A glutamine flanked by a proline and two nearby phenylalanines marks the centre of this site on an SCP2 domain-containing protein. The binder is an antibody Fv. All structures and binding effects here come from a model, so experiments might tell a different story.

Target sequence: MFWSVTTGSYLKLNPTEAVKDPSIFKVARLFKILEGAMQDDKDNLIEKVRGIYCFKVKNSEGKEGMWIINAKTGRGSVVYNGKEKPDVTFIMKDEDVVDLISGKLNPQKAFFQGKIKIQGNMGLALKLTELQKRASTRIEELKAKL

Starting antibody: VH: QVQLQESGPGLVKPSETLSLTCTVSGFSISGYNLHWVRQAPGKGLEWLGVIVKNGRTYYNTPFTSRLTISVDTSKNQFSLKLSSVTAADTAVYYCARQDDEAFDHWGQGTLVTVSS VL: EIVLTQSPDFQSVTPKEKVTITCRASQSVSNYLHWYQQKPDQSPKLLIKHASTLVSGIPSRFSGSGSGTDFTLTINSLEAEDAATYYCQQNFFILVTFGQGTKLEIK

Predicted starting complex, target first:
């Protein structure tokens, strides 16, 4: 169950460095949508991407959180404070990640302005567009069922 | 009226450095991202690199070791240096301004021939 | 690394006809795709930015459509002065790439 009521007690977070409750980050819900999109194998998203992404985010209160997104093996996963070694790491503000993944933030402009900092495999950074496209489609699919 | 004009030697010897200047008028170069693009005879457009308004540069992968783009704000100019040239570098070289997203103004282009 | 593939490479066309040129990206570029016209011995000229936004001063017979990986430039009623080479260009992220070009000639 990805949405346990006891999520804070369920997740083994580093208590000295990491926020225990990921729900204080705007991006947390978006990453759950992305996980669902990855695990829906209709578009072969894992095969297209084959990468492990890390997002290190800071919210408006200065709190820091980290997600590991496995788009490389299996059906994909999103793990708050995950332990898998990433191929590429994005360092960004919480709201900027939401805007980037939802398509509201111009990636080139944001990178040139320093809103996006990238460590690791730049080729895999480009493949974020596949994740972004699938996440946007998933959001529209969920809205259409209402 | 926005204008860009390339200038520099039309002939460069192999192994030497190709050096071009783009002189602009009608805008301040400090407010825009500025690009170099080239076109070999009979071929398509090839992006070389950009100098961002904050002074950072980014180069197309094949050119990262040979290309330098710089700016002189006092002269309203930006420049290109491409080292260790070969005949494959023979092309028309364009400077271009990026507005929000696209290259909205281009220079007339200057042909540079690499030949001994 | 984003490759843009245009179709066709070359087309001989009759004035007044509708012309369609396509550009396919090797991965999604969202709508960060632009179209340029280059007449013989001239520099490129921006026609369409952001997939579908017609640039001020460009004739309304030009239009663009598409998003993601598949984009189209349309010339609704070809004029003789439209004989040129057309390029698509993406700037989704740091590296900029151009399509290989589509040359239009008048029959």
């Amino acid at each position: 169950m990805f949405w346990s009521v006891t999520t804070g007690s369920y997740l083994k977070l580093n208590p000295t460095e990491a926020v225990k409750d990921p729900s204080i980050f705007k991006v947390a819900r978006l990453f759950k949508i992305l996980e669902g999109a990855m695990q829906d194998d209709k578009d072969n998203l894992i095969e297209k991407v084959r990468g492990i992404y890390c997002f290190k985010v800071k919210n408006s209160e200065g709190k820091e959180g980290m997600w590991i997104i496995n788009a490389k093996t299996g059906r994909g996963s999103v793990v708050y404070n995950g332990k898998e070694k990433p191929d590429v790491t994005f360092i960004m503000k919480d709201e900027d990640v939401v805007d980037l993944i939802s398509g509201k933030l111009n990636p080139q402009k944001a990178f040139f302005q320093g809103k996006i900092k990238i460590q690791g495999n730049m080729g895999l950074a480009l493949k974020l567009t596949e994740l972004q496209k699938r996440a946007s489609t998933r959001i529209e699919e969920l809205k259409a069922k209402l | 009226q926005v204008q860009l004009q390339e200038s520099g030697p039309g002939l460069v010897k192999p192994s030497e450095t190709l050096s071009l200047t783009c002189t602009v008028s009608g805008f301040s170069i400090s407010g825009y991202n500025l690009h170099w693009v080239r076109q070999a005879p009979g071929k398509g457009l090839e992006w070389l690199g950009v100098i961002v308004k904050n002074g950072r540069t980014y180069y197309n992968t094949p050119f990262t070791s040979r290309l330098t783009i710089s700016v002189d704000t006092s002269k309203n100019q930006f420049s290109l240096k491409l080292s260790s040239v070969t005949a494959a570098d023979t092309a028309v070289y364009y400077c271009a301004r990026q507005d929000d997203e696209a290259f909205d103004h281009w220079g007339q282009g200057t042909l540079v021939t690499v030949s001994s | 690394e984003i490759v843009l593939t245009q179709s066709p490479d070359f087309q001989s066309v009759t004035p007044k006809e509708k012309v369609t040129i396509t550009c396919r990206a090797s991965q999604s570029v969202s709508n960060y795709l632009h179209w340029y016209q280059q007449k013989p011995d001239q520099s490129p000229k921006l026609l369409i930015k952001h997939a579908s936004t017609l640039v001020s001063g460009i004739p309304s017979r030009f239009s663009g459509s598409g998003s993601g990986t598949d984009f189209t430039l349309t010339i609704n009623s070809l004029e003789a002065e439209d004989a040129a080479t057309y390029y698509c260009q993406q700037n989704f992220f740091i590296l900029v790439t151009f399509g290989q070009g589509t040359k239009l000639e008048i029959k």

Antibody residues carry H: or L: for the heavy or light chain and are numbered sequentially along each; target residues have no prefix. The glutamine, Q108, forms hydrogen bonds with H:Q98, L:N91 and the backbones of L:F92 and L:F93. Heavy-chain residues cover F111 and F112, while the light chain spans P107, F111, I118, M122 and L126. Each design is compared with its parent, the best design up to that point.

## Design 1

H:N54D + L:S28D is predicted to diminish binding sharply. In the parent, H:N54 hydrogen-bonds to the F112 backbone, and the L:S28 backbone to T129. The variant has no reliable placement; two added negative charges may be costly to desolvate.

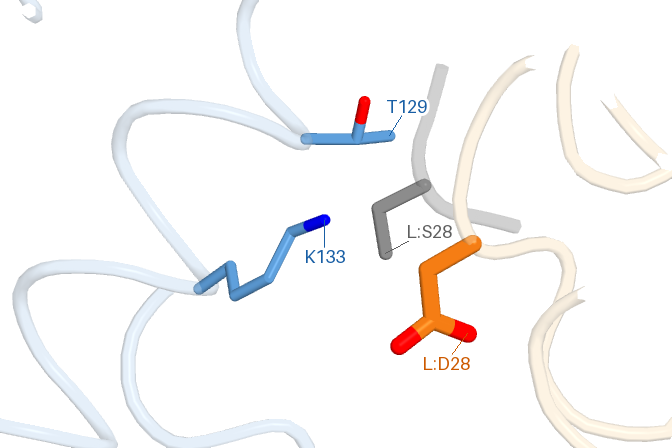
L:S28D near T129 and K133, with the old side chain gray, the new one orange and target residues blue. The close-ups each come from a single predicted structure, whose polar contacts are dashed; some don't hold up in repeat predictions, and the text doesn't count them.

## Design 2

L:Q27N + L:Y32T ranks far lower. L:Q27 normally bonds to the L126 backbone, and L:Y32 lies against N106 and P107. Both replacements are shorter and may fall out of reach, though the new complex is too uncertain to tell.

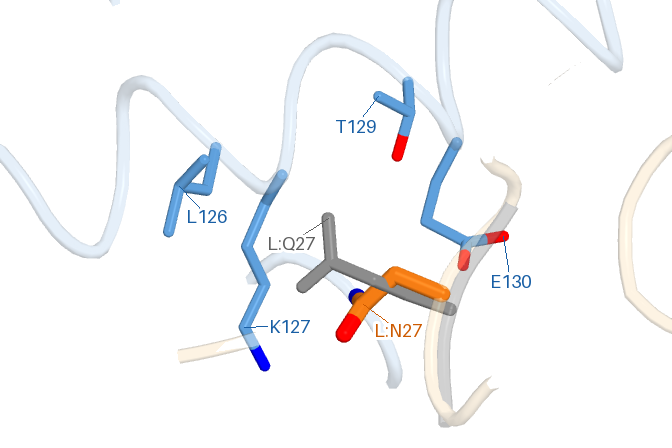
L:Q27N overlaid on the parent's pose, beside L126, K127, T129 and E130.

## Design 3

With H:N33S + L:I94L, predicted binding is greatly reduced. H:N33 only grazes F112, whereas L:I94 rests on F111 and M122. No dependable structure emerges, but leucine branches differently from isoleucine and may fit less well despite its equal size.

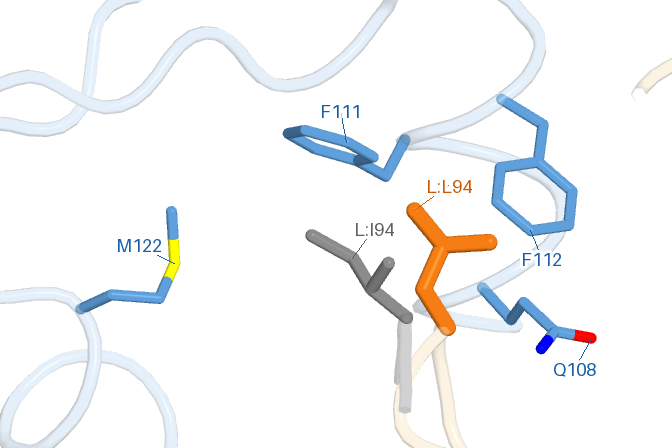
L:I94L on the parent's pose, with Q108, F111, F112 and M122.

## Design 4

L:S28R + L:I94V is predicted to boost binding and becomes the parent. L:R28 trades the backbone bond to T129 for contact with K133, where packing may offset the repulsion between positive charges. The smaller L:V94 keeps F111 but gives up M122, and H:E101 gains a hydrogen bond to N106. Either mutation could be responsible.

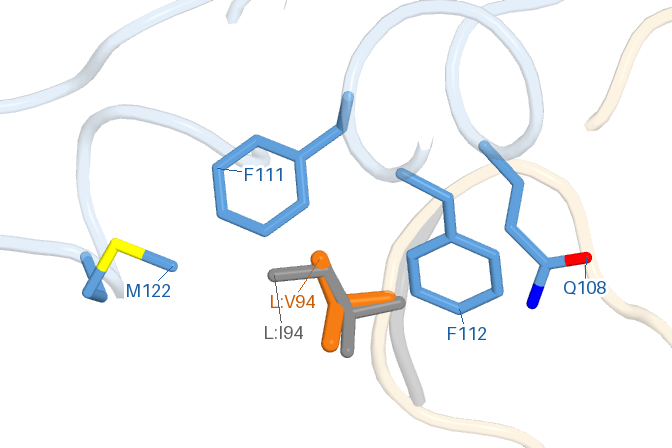
L:I94V among Q108, F111, F112 and M122.

## Design 5

L:R28S + L:F92L is predicted to be very damaging. It removes both the arginine lying against K133 and the ring covering P107 and T129. The model cannot settle on a complex, and the two losses cannot be separated.

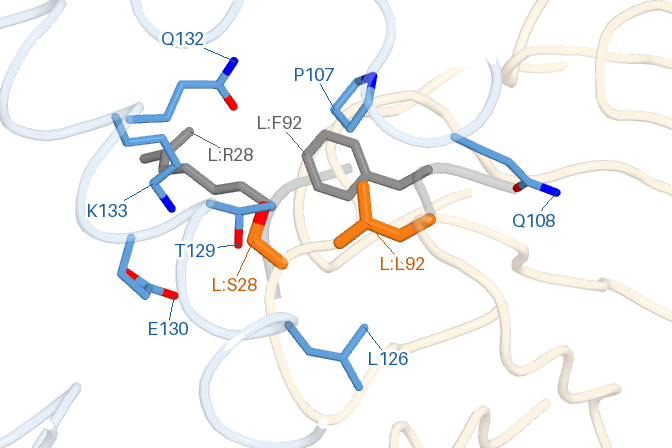
L:F92L and L:R28S near P107, Q108, T129 and K133.

## Design 6

Predicted binding is improved by H:E101D + L:L54P, and both are carried forward. H:D101 keeps the hydrogen bond to N106 with a shorter side chain, which may lose less flexibility on binding. Neither L:L54 nor L:P54 touches the target consistently, so contacts alone do not explain the gain.

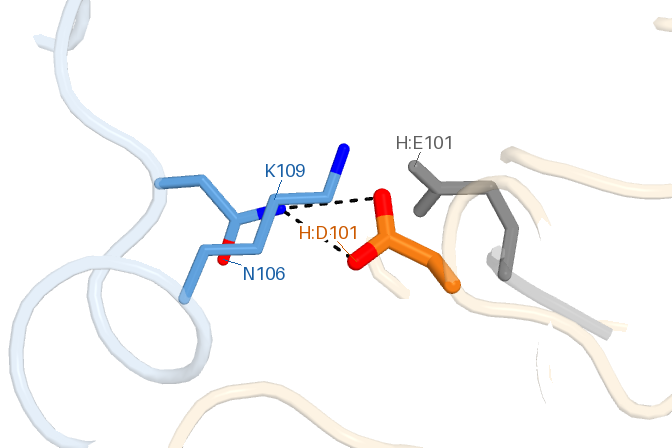
H:E101D beside N106 and K109.

## Design 7

H:N54R + H:Q98M + L:F93I ranks much lower. The parent's H:N54 bonds to the F112 backbone, H:Q98 bonds to Q108, and L:F93 nestles among P107, F111, I118 and L126. Losing two amides and a ring plausibly disrupts all three sites, though the new contacts are unresolved.

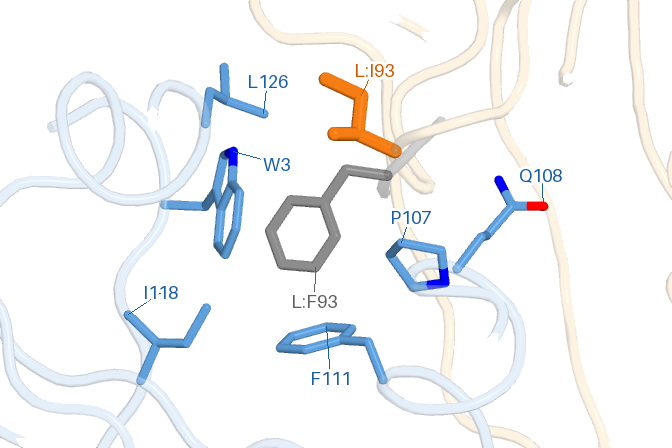
L:F93I on the parent's pose, among P107, F111, I118 and L126.

## Design 8

H:N54Y + L:Y32H is predicted to diminish binding greatly. A bulky ring replaces the amide that bonds to the F112 backbone, and a smaller ring replaces the tyrosine over N106 and P107. Crowding or lost coverage could explain why no clear binding mode appears.

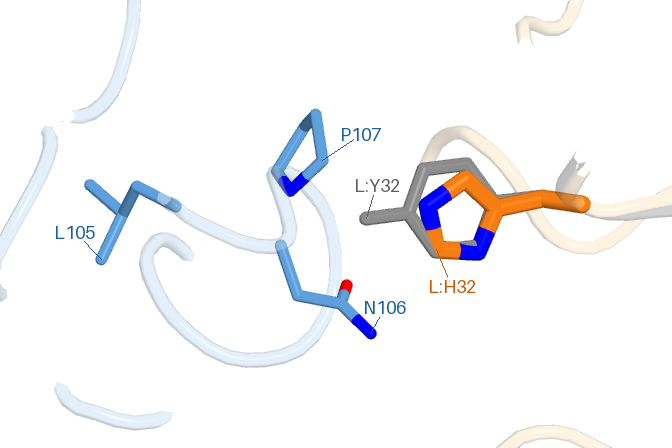
L:Y32H overlaid on the parent's pose, with L105, N106 and P107.

## Design 9

For H:D101G + L:R28S, predicted binding is severely reduced. Glycine has no side chain to bond with N106, and serine is unlikely to span T129, E130 and K133 as L:R28 now does. The antibody's position becomes uncertain.

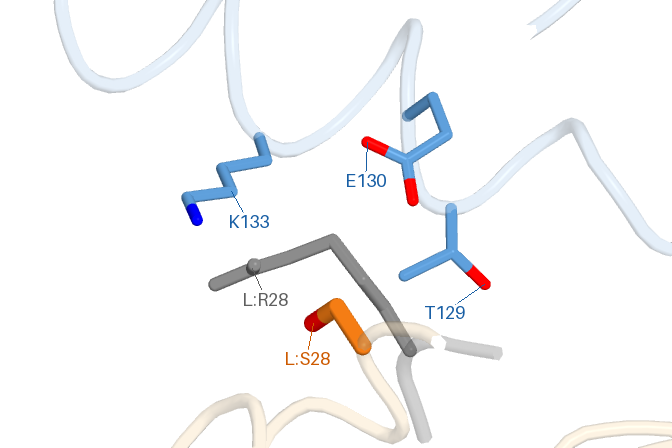
L:R28S beside T129, E130 and K133.

## Design 10

H:D101P + L:F93M + L:L95R is predicted to be highly damaging. The carboxylate bonded to N106 disappears, as does the ring in the hydrophobic patch. L:L95 makes no lasting target contact, but a charge there might disturb its loop. There is no trustworthy structure to check this against.

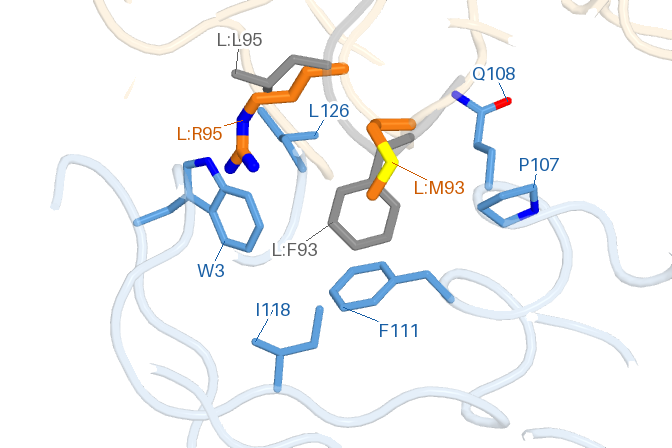
L:F93M and L:L95R on the parent's pose, near P107, F111, I118 and L126.

## Design 11

L:F92E + L:V94M ranks far below the parent. A charge replaces the ring against P107 and T129, and a longer side chain replaces the valine on F111. The complex is poorly defined; charge burial and crowding are both possible causes.

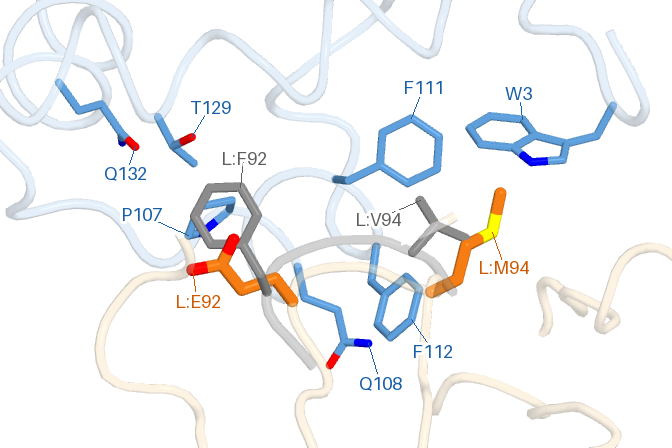
L:F92E and L:V94M on the parent's pose, with P107, F111, F112 and T129.

## Design 12

Predicted binding is much reduced with L:R28Q + L:N91L. Leucine cannot reproduce the amide hydrogen bonding available to L:N91 at Q108, and glutamine may cover less of T129, E130 and K133 than arginine. The model finds no convincing arrangement.

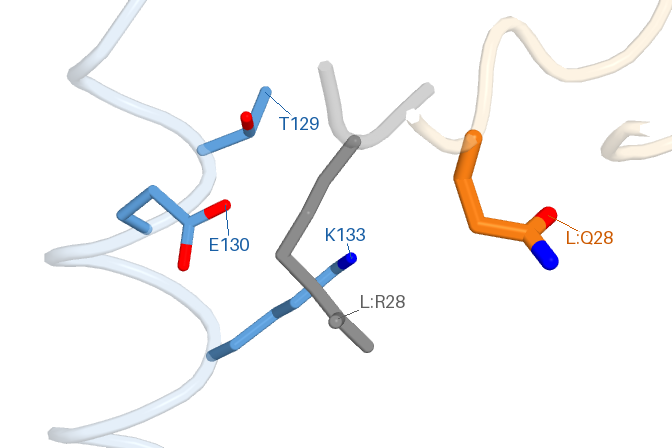
L:R28Q near T129, E130 and K133.

## Design 13

L:F93H + L:V94L is predicted to be strongly damaging. The antibody shifts: L:H93 touches T129 instead of P107, F111, I118 and L126, while L:L94 takes over the backbone bond to Q108 and meets F111, F112 and L126. H:D101 swaps N106 for a salt bridge with K109, and L:Q27 loses L126. The new contacts apparently cannot make up for these losses, and histidine may be too polar for the patch.

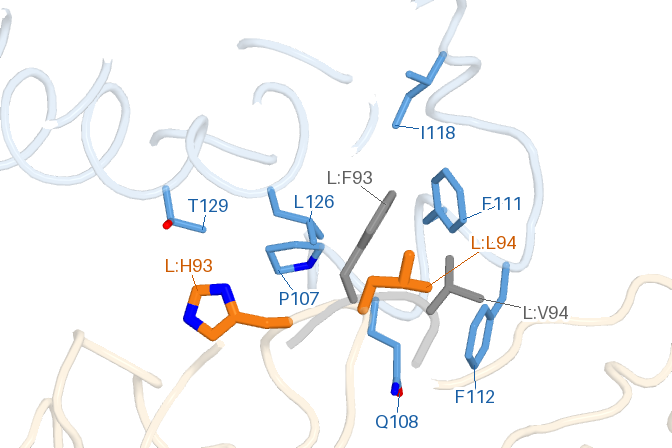
L:F93H and L:V94L with Q108, F111, F112, L126 and T129.

## Design 14

H:V52I + L:F92L ranks far lower. It enlarges the valine touching F112 and removes the ring against P107 and T129, leaving no reliable pose. L:F92L also appears in design 5, but neither design tests it alone.

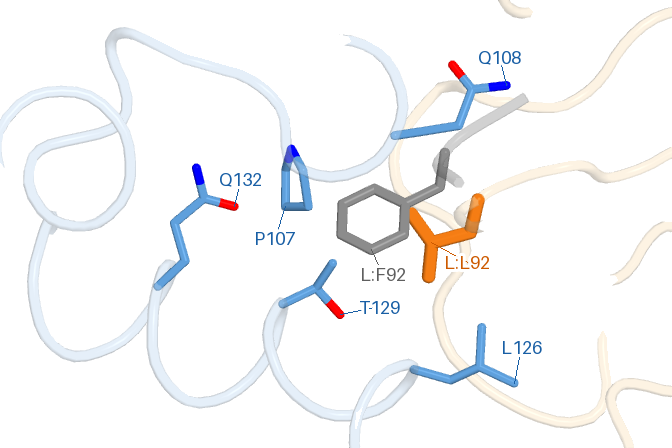
L:F92L near P107, Q108, L126 and T129.

## Design 15

L:F92L + L:L95M + L:V96I is predicted to be advantageous and becomes the parent. L:L92 keeps T129 but loses P107 and the backbone bond to Q108. L:M95 still has no steady contact, and L:I96, like valine before it, only brushes Q108. Elsewhere, L:I2 gains L126 and L:V94 gains F112, suggesting that the loop settles differently. The effect of L:F92L seems to depend on its companions, or they drive the earlier drops.

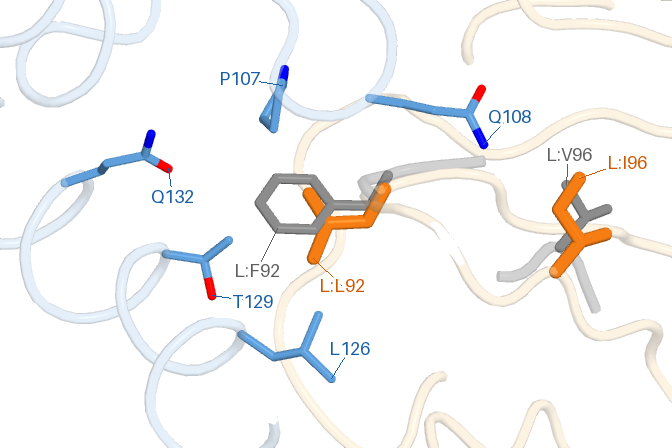
L:F92L and L:V96I with P107, Q108, L126 and T129.

## Design 16

L:Y32Q + L:L92F is predicted to diminish binding. Phenylalanine recovers P107 and the Q108 backbone bond, but L:Q32 merely grazes N106, where tyrosine covers both N106 and P107. L:R28 also loses its E130 contact and its backbone bond to T129. These losses probably outweigh the recovery.

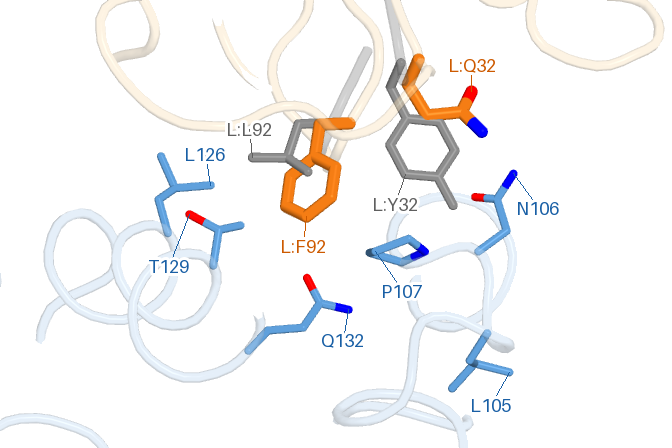
L:L92F and L:Y32Q near N106, P107, L126 and T129.

## What the target wants

Design 15 is the best overall and ranks far higher than the start. It carries H:E101D + L:S28R + L:L54P + L:F92L + L:I94V + L:L95M + L:V96I.

Final antibody: VH: QVQLQESGPGLVKPSETLSLTCTVSGFSISGYNLHWVRQAPGKGLEWLGVIVKNGRTYYNTPFTSRLTISVDTSKNQFSLKLSSVTAADTAVYYCARQDDDAFDHWGQGTLVTVSS VL: EIVLTQSPDFQSVTPKEKVTITCRASQRVSNYLHWYQQKPDQSPKLLIKHASTPVSGIPSRFSGSGSGTDFTLTINSLEAEDAATYYCQQNLFVMITFGQGTKLEIK

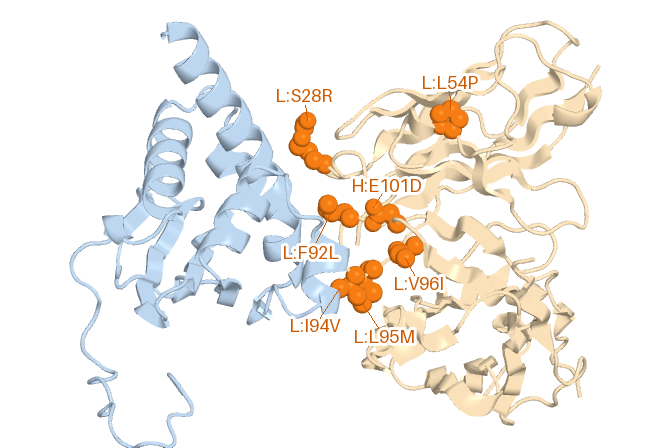
The final complex, with the target pale blue, the antibody pale orange and side chains changed from the start as orange spheres.

The predictions favor polar partners for Q108 within a hydrophobic surround. The amides H:Q98 and L:N91 bond to Q108, while the nonpolar ring of L:F93 meets P107, F111, I118, M122 and L126. F111 and F112 suit compact valines at H:V52 and L:V94 alongside the aromatic H:Y58, with the small amide H:N54 bonding to the F112 backbone.

Around this core, they favor the broad ring of L:Y32 over N106 and P107, and short acidic side chains at H:D101 for N106 and H:D100 for K109. Longer side chains at L:Q27 and L:R28 follow the helix from L126 to K133. Light position 92 can hold phenylalanine or, in a suitable loop, leucine.

The predictions argue against replacing the L:F93 or L:Y32 rings, removing the partners of Q108 or N106, enlarging the two valines, or putting acids at heavy position 54 or light positions 28 and 92. Because every design combines mutations, each single-position preference remains an inference.